Designing a Binder for the Strand and Helix Face of RraB

The target was the ribonuclease E inhibitor RraB from Pseudomonas, a protein that restrains an RNA-cutting enzyme. The binder was a 91-residue minibinder.

Target sequence: MKFPNDENGDVLRRMQESGFDFSKEYVFDYYHIFDSESTAQQFATMLQKHRIHAEVQPNKDSKWDVVVKIMHLPTHNEITEWEIDLEAGAKKFGGLKDGWGVMQE

Starting binder sequence: MREEYVAPVDPGAPLEDVEEAARPYVPDVDVEEGREILREAFPEGREPTPEEAAEAFRRAGFRPLAVLWRLSERLKAIFEILIVVRDEEGR

Predicted starting complex, target first:
Amino acid sequence: MKFPNDENGDVLRRMQESGFDFSKEYVFDYYHIFDSESTAQQFATMLQKHRIHAEVQPNKDSKWDVVVKIMHLPTHNEITEWEIDLEAGAKKFGGLKDGWGVMQE
Amino acid sequence: MREEYVAPVDPGAPLEDVEEAARPYVPDVDVEEGREILREAFPEGREPTPEEAAEAFRRAGFRPLAVLWRLSERLKAIFEILIVVRDEEGR
């Protein structure tokens, strides 16, 4: 399987080389950083109105993470489209995207 | 409850960054022992595969639980982090 030559493609290519199982759905965590709890909660509330699961957490830098959890297949299109859509939403409340994560057990 | 430990597959990854990347998934992060195990097993500094890393940890008395893949723009890095627990005697 070939991936685009961008940051997401680089991660997916490393995952492929390491034997990651691309045939399954996983919960992907999409990270966003906010300067205040109040704006983080506003973003999370907006997501909940769209039935999207999000968790608000303090982080080590005295800022606030909003972690958005989406179950989908590990494809470049899914990851990139979710990043773009969530970044647009976060920006309305002053948030910045901070990549994503996935765990294979 | 067993404590979970993390080990970066890249033995040269800054431990502070590995702890930060793993913290949302592993509340009690200990990366220093993991780094030493990997450096002993792969002294040339070559990045092992996750399976090679898992085997080194099994020999050192750990049991692999999961692999975390994380991209962080704040940390400007891609993380491949093996999550392990200390094995019980008599396995």

The site posed a mixed chemical problem. The target strand from Lys97 to Glu105 offered its backbone for pairing. Around it lay nonpolar and aromatic side chains, among them Val11, Met15, Phe20, Tyr31 and Met103, interspersed with charged ones such as Arg14, Lys60, Asp61 and Asp98. A binder had to cover the greasy surface while giving the charges suitable partners. The starting design laid its second strand (residues 66 to 72) along the target strand, with its first helix near Lys60, Asp29 and Tyr31. Each variant below was compared with the working design, meaning the best one so far. Every structure was modelled and every binding effect computed from it; nothing was measured.

1. The first variant carried two replacements in the binder's first helix, Glu20 to Gln and Arg23 to Asn. Glu20 had rested against the target's Lys60, and Arg23 had only grazed the same lysine. Let's talk about this pair: it was predicted to hurt binding to the target, and the working design stayed as it was. Gln20 kept only slight contact with Lys60 and Asp61, while Asn23 lightly touched residues 57 to 60. Both replacements removed a charge, and losing the negative one beside a lysine may have mattered, but the pair cannot be separated.

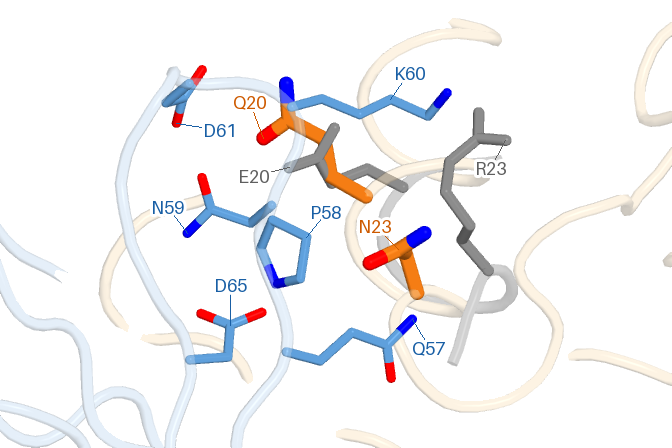
Glu20 to Gln and Arg23 to Asn, with the old side chains in gray, the new ones in orange and target residues including Asn59, Lys60 and Asp61 in blue. Dashes in these pictures mark polar contacts in a single prediction; a bond that most other predictions lack is treated as absent in the text.

2. Next came Leu65 to Lys, at the start of the binder's second strand, where the leucine had made slight contact with the target's Glu105. Our calculations indicated that this replacement was neutral toward complex formation with the target, and it was not carried forward. Lys65 also touched Glu105 only lightly. Opposite charges were now near each other, yet no salt bridge appeared in the model, which may be why nothing was gained.

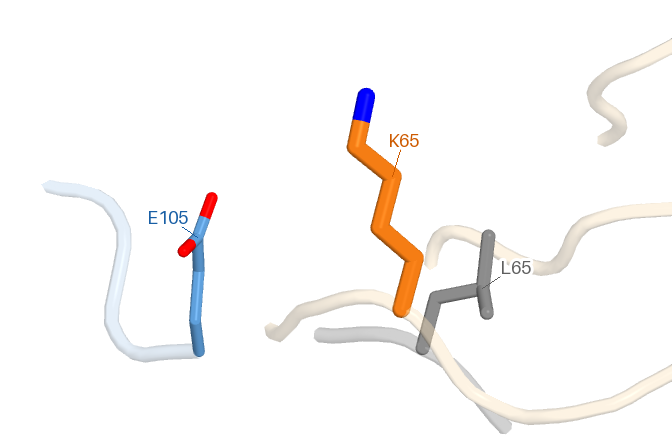
Leu65 to Lys, with the target's Glu105.

3. Trp69 to Lys changed the middle of the binder's second strand. The tryptophan had covered the target's Arg14, Met15, Ser18 and Phe20, while its backbone paired with Val102. Relative to the working design, the replacement seemed to strongly disfavor complex formation with the target, by prediction, and it was dropped. The model gave no binding pose that could be trusted, so there were no new contacts to read. A likely reason is that lysine put a flexible positive charge where a broad aromatic surface had been, with Arg14 close by.

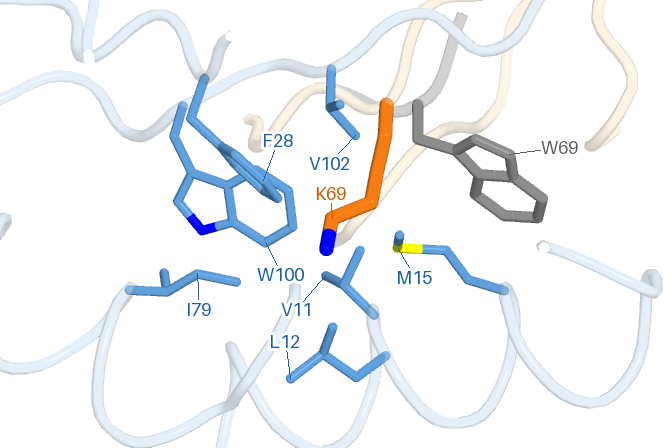
Trp69 to Lys, laid onto the earlier design's pose, with target residues including Met15, Trp100 and Val102.

4. Two replacements were then combined: Trp69 to Arg, at the position just described, and Gly12 to Asp, in a loop with no steady target contact. Regarding the target, this variant was predicted to be a worse binder than the working design, which was kept. Arg69 still lay against Met15, hydrogen-bonded to Ser18 and Gln104, and kept the backbone pairing with Val102. Its new polar contacts may not have repaid the lost aromatic cover, though the change at Gly12 leaves some doubt.

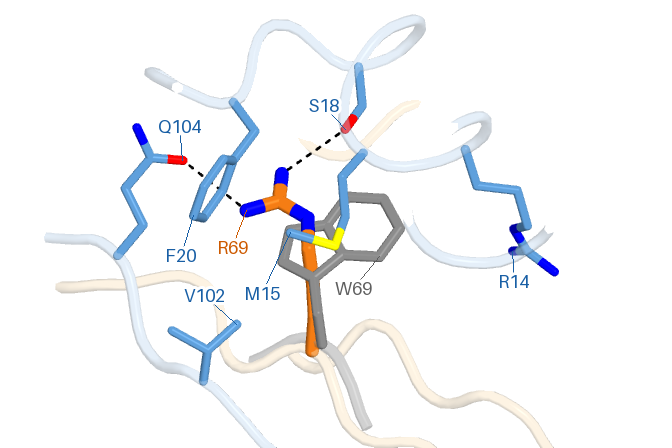
Trp69 to Arg, with target residues including Arg14, Met15, Ser18, Phe20 and Gln104.

5. Pro50 to Asn altered the binder's third helix, where the proline had made slight contact with the target's Ser18. Seemingly, the variant's predicted affinity for the target was about the same as that of the working design, so the proline stayed. Asn50 had no steady contact with the target. There had been little contact to lose, which probably explains the small effect.

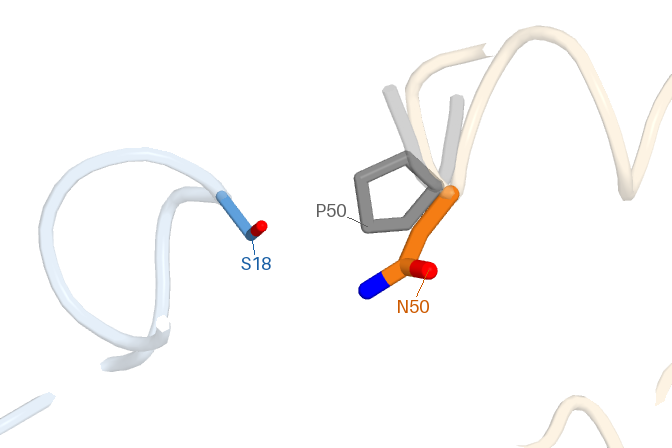
Pro50 to Asn, with the target's Ser18.

6. The next variant joined Glu20 to Gln with Tyr25 to Glu, both in the first helix. Glu20 had rested against Lys60. Tyr25 had hydrogen-bonded to the target's Asp29 and Tyr31 and lain against both of them and Met103. According to the structural model, the pair was expected to decrease binding to the target, and neither replacement was kept. Gln20 held its place against Lys60. Glu25 still touched Met103 and formed a salt bridge with the target's Lys69, but it also sat near Asp29. Repulsion between those two acids may have contributed, although the variant did not isolate either change.

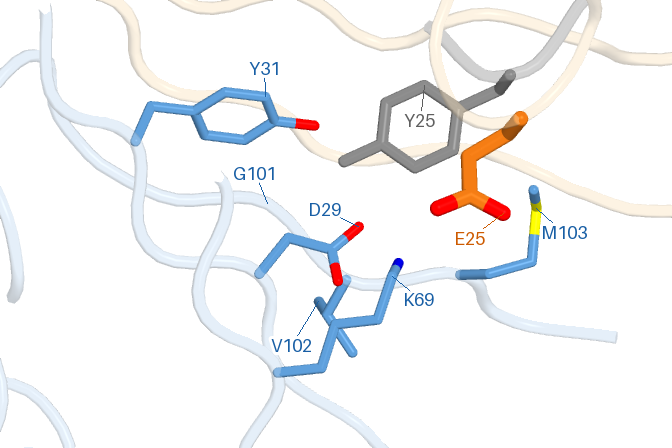
Tyr25 to Glu, with target residues including Asp29, Tyr31, Lys69 and Met103.

7. Ile83 to Glu fell in the binder's third strand, where the isoleucine had covered the target's Met103. Let's talk about this replacement: it was predicted to hurt binding to the target badly, and the isoleucine was retained. No dependable pose emerged, so the new contacts are unknown. A charged carboxylate is a poor match for the nonpolar side chain of Met103, which is the likeliest explanation.

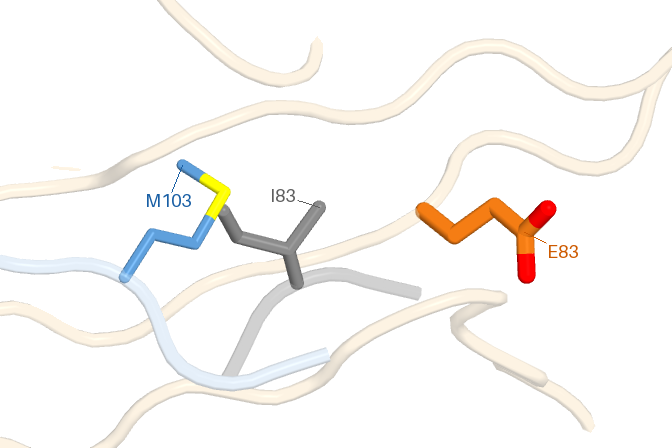
Ile83 to Glu, laid onto the earlier design's pose, with the target's Met103.

8. Ala66 to Leu enlarged a small residue in the second strand that had fitted against the target's Met103 and Glu105. Our calculations indicated that this replacement strongly disfavored complex formation with the target, and it was set aside. Leu66 still met Met103 but no longer lay against Glu105. The added bulk may have been hard to accommodate there.

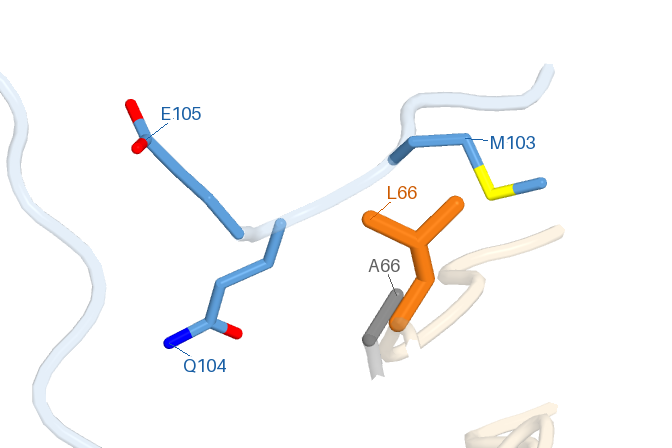
Ala66 to Leu, with the target's Met103, Gln104 and Glu105.

9. Glu20 to Pro returned to the first helix, where the glutamate had rested against Lys60. Relative to the working design, this replacement seemed to strongly disfavor complex formation with the target, by prediction, and it was not adopted. The modelled pose was too uncertain to interpret. Proline removed the negative charge facing Lys60 and is also prone to disrupt a helix; either could have contributed.

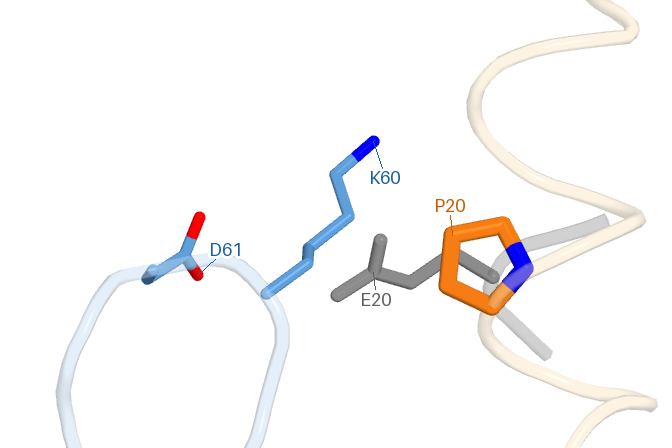
Glu20 to Pro, with the target's Lys60 and Asp61.

10. Arg70 to Lys was a swap between positively charged residues in the second strand. The arginine had lain against the target's Tyr31 and Gly101 and formed a salt bridge with Asp98. Regarding the target, the variant was predicted to be about as good a binder as the working design, which remained in place. Lys70 kept the contacts with Tyr31 and Gly101 but not the salt bridge, and the binder's Ser72 lost its hydrogen bond to Asp98. Perhaps these polar links added little to the predicted binding overall.

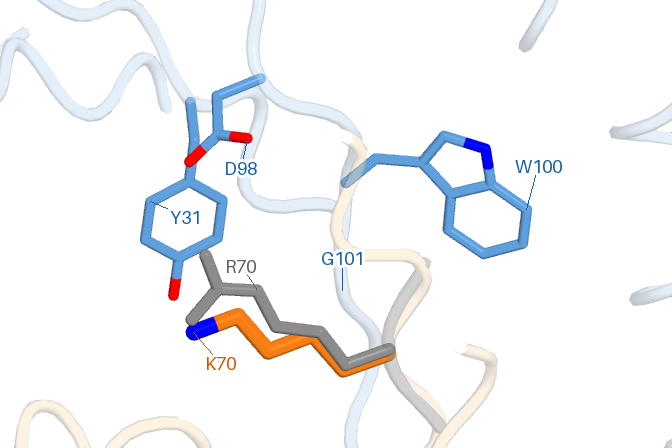
Arg70 to Lys, with the target's Tyr31, Asp98, Trp100 and Gly101.

11. Ala66 to Gly was paired with Arg74 to Trp, in the loop after the second strand. Ala66 had touched Met103 and Glu105. Arg74 had lain against the target's Ile33 and made salt bridges with Asp61 and Asp98. Seemingly, the variant's predicted affinity for the target was lower than that of the working design, and both original residues were kept. Gly66 made only faint contact. Trp74 covered Ile33, Lys63 and Asp98 and hydrogen-bonded to Asp61, but it could not form salt bridges. Less contact at 66 and lost charge pairing at 74 are both plausible causes.

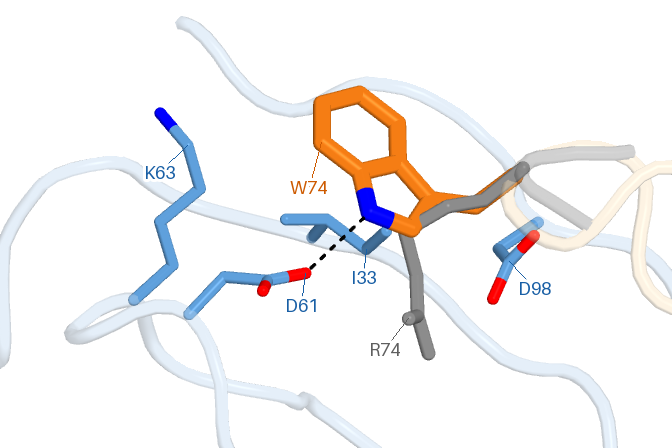
Arg74 to Trp, with the target's Ile33, Asp61, Lys63 and Asp98.

12. Ser72 to Pro changed the end of the second strand, where the serine had hydrogen-bonded to the target's Asp98. According to the structural model, this replacement was expected to decrease binding to the target greatly, and it was rejected. Pro72 scarcely met Asp98, and the neighboring Glu73 lost its salt bridge with Lys97. Proline is rigid and lacks a backbone N-H, so it probably suited the strand poorly.

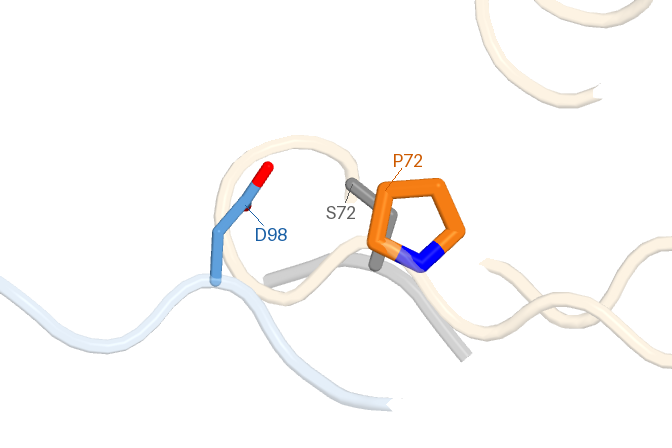
Ser72 to Pro, with the target's Asp98.

13. Arg70 to Gln revisited the arginine that had touched Tyr31 and Gly101 and paired with Asp98. Let's talk about this replacement: it was predicted to leave binding to the target about unchanged, and the arginine stayed. Gln70 kept both contacts and added a hydrogen bond to Tyr31, while the salt bridge disappeared. The new bond may have offset part of that loss.

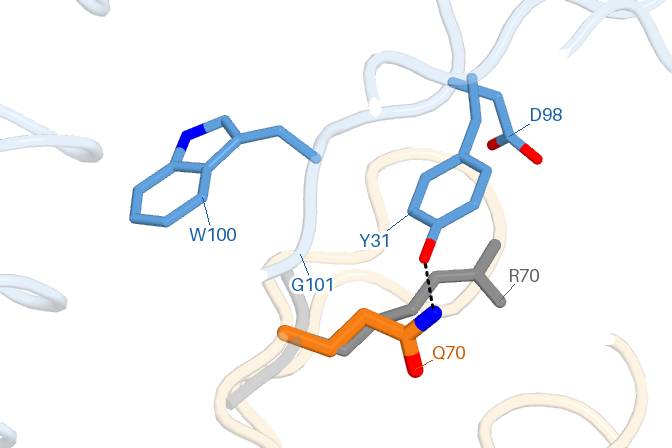
Arg70 to Gln, with the target's Tyr31, Asp98, Trp100 and Gly101.

14. Ala21 to Val lay in the first helix, at a position with no steady target contact. Our calculations indicated that this replacement favored complex formation with the target, and Val21 was carried into the working design. It still made no steady contact itself. Elsewhere, the binder's Leu68 now met Met103, and Arg70 hydrogen-bonded to the backbone of Asp98, but Pro24 and Tyr25 no longer lay against Tyr31. These mixed shifts do not clearly explain the gain.

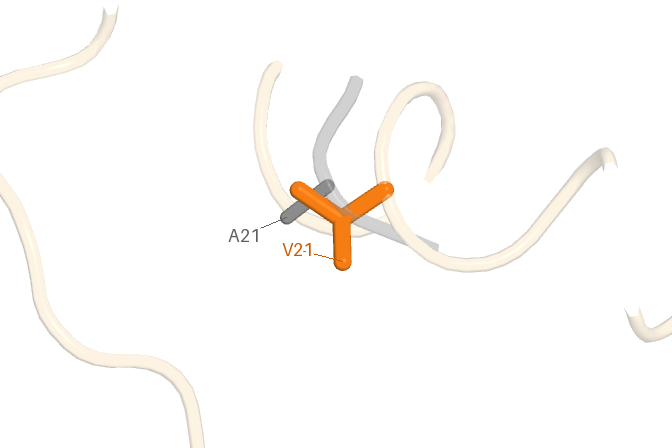
Ala21 to Val, with no target residue close enough to be drawn.

15. Arg70 to Ile tested a nonpolar residue where the arginine lay against Tyr31, formed a salt bridge with Asp98 and hydrogen-bonded to that residue's backbone. Relative to the working design, the replacement seemed to leave predicted complex formation with the target about unaffected, so it was not taken up. Ile70 made only light contact with Trp100 and Gly101, and polar links from Ser72, Glu73 and Arg74 were also lost. The contacts alone would have suggested a cost, and they do not explain its absence.

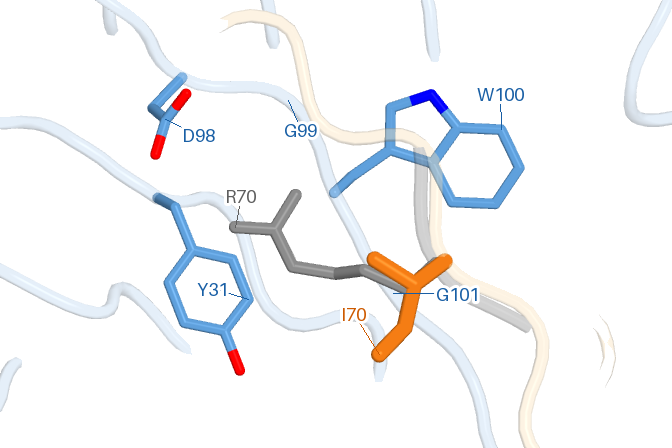
Arg70 to Ile, with target residues including Tyr31, Asp98, Trp100 and Gly101.

16. Trp69 to Tyr exchanged one aromatic residue for a smaller one at the center of the second strand. The tryptophan had covered Arg14, Met15, Ser18 and Phe20. Regarding the target, the variant was predicted to be a better binder than the working design, and Tyr69 was carried forward. It lay against Met15, Phe20 and Val102 and preserved the backbone pairing with Val102. Nearby, the binder's Glu80 now met Arg14. Tyrosine probably suited the site by keeping an aromatic face in less space.

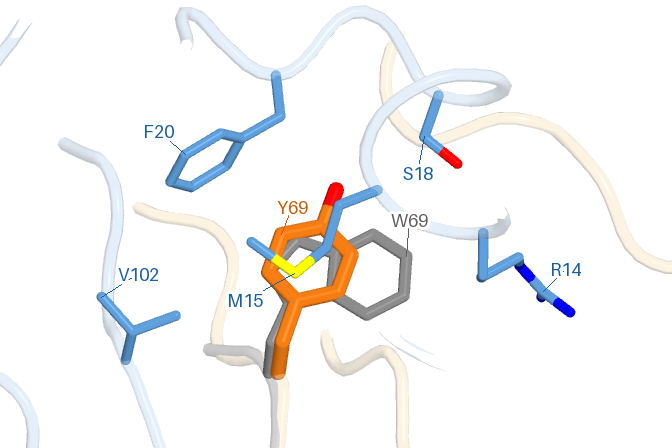
Trp69 to Tyr, with the target's Arg14, Met15, Ser18, Phe20 and Val102.

17. Pro50 to Leu and Phe57 to Leu were introduced together in the third helix. Pro50 now lay against Ser18, while Phe57 had no steady target contact. Seemingly, the variant's predicted affinity for the target was higher than that of the working design, and both leucines were carried forward. Leu50 also lay against Ser18, and Leu57 still made no steady contact. The interface therefore does not explain the gain, and neither replacement can claim it alone.

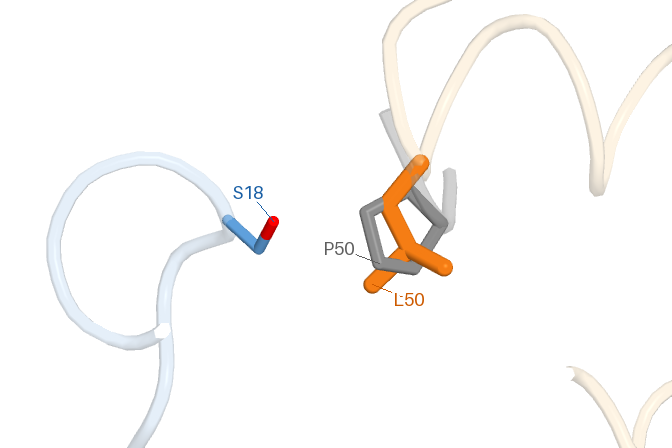
Pro50 to Leu, with the target's Ser18.

18. Glu20 to Asp shortened an acidic side chain in the first helix. By this stage the glutamate both rested against Lys60 and formed a salt bridge with it. According to the structural model, the replacement was expected to leave binding to the target about unaffected, and the glutamate was kept. Asp20 made the same two contacts, consistent with its having the same charge.

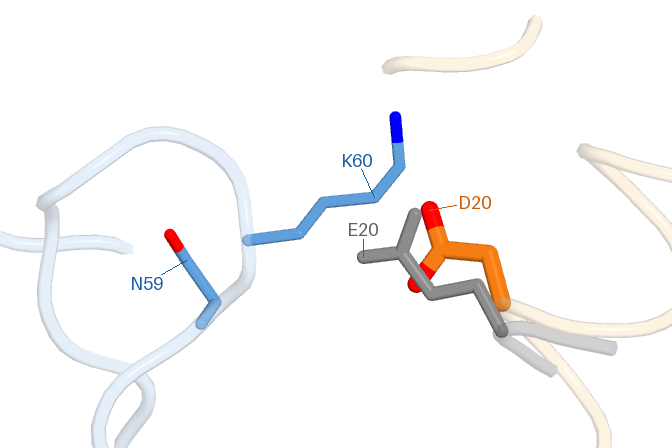
Glu20 to Asp, with the target's Asn59 and Lys60.

19. Val67 to Ile added a little bulk in the second strand, where the valine's backbone paired with that of the target's Gln104. Let's talk about this replacement: it was predicted to make about no difference to binding to the target, and the valine stayed. Ile67 preserved the pairing, as might be expected when the contact belongs to the backbone and both side chains are nonpolar.

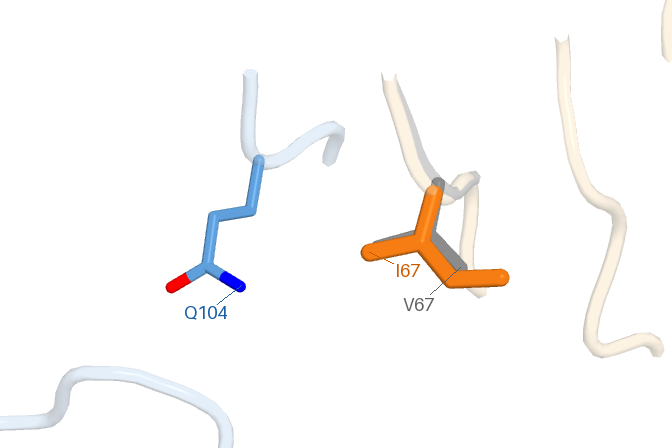
Val67 to Ile, with the target's Gln104.

The overall best was therefore the design carrying Ala21 to Val, Trp69 to Tyr, Pro50 to Leu and Phe57 to Leu. It was predicted to bind far better than the starting design.

Final binder sequence: MREEYVAPVDPGAPLEDVEEVARPYVPDVDVEEGREILREAFPEGREPTLEEAAEALRRAGFRPLAVLYRLSERLKAIFEILIVVRDEEGR

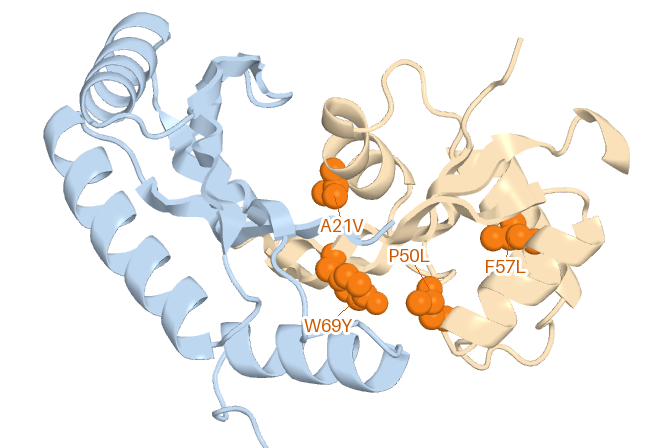
The whole final complex, with the target in pale blue, the binder in pale orange and the side chains that differ from the start as orange spheres.

What did this target want from a binder? The predictions most clearly favored an aromatic residue at 69, over Met15 and Phe20, with tyrosine preferred to tryptophan. Lysine there was strongly disfavored; arginine also fared worse, though alongside another change. At 66, beside Met103 and Glu105, they favored small alanine over leucine, while glycine was tried only in a losing pair. At 83, they favored nonpolar isoleucine against Met103 and disfavored glutamate.

Near Lys60, position 20 suited an acid, whether glutamate or aspartate. Proline was strongly disfavored there, and glutamine appeared only in losing pairs. Proline was also a poor choice at 72. Tyr25 met Asp29, Tyr31 and Met103, but its value was tested only in combination. Position 70 tolerated arginine, lysine, glutamine and isoleucine, so its visible contacts were a weak guide to the predicted outcome.

Finally, some predicted gains came from positions with little or no change in their own target contact: valine at 21, and leucines at 50 and 57 as a pair. The predictions thus favored protecting the aromatic, small and nonpolar contacts along the strands and the acid near Lys60, while still exploring residues away from the interface.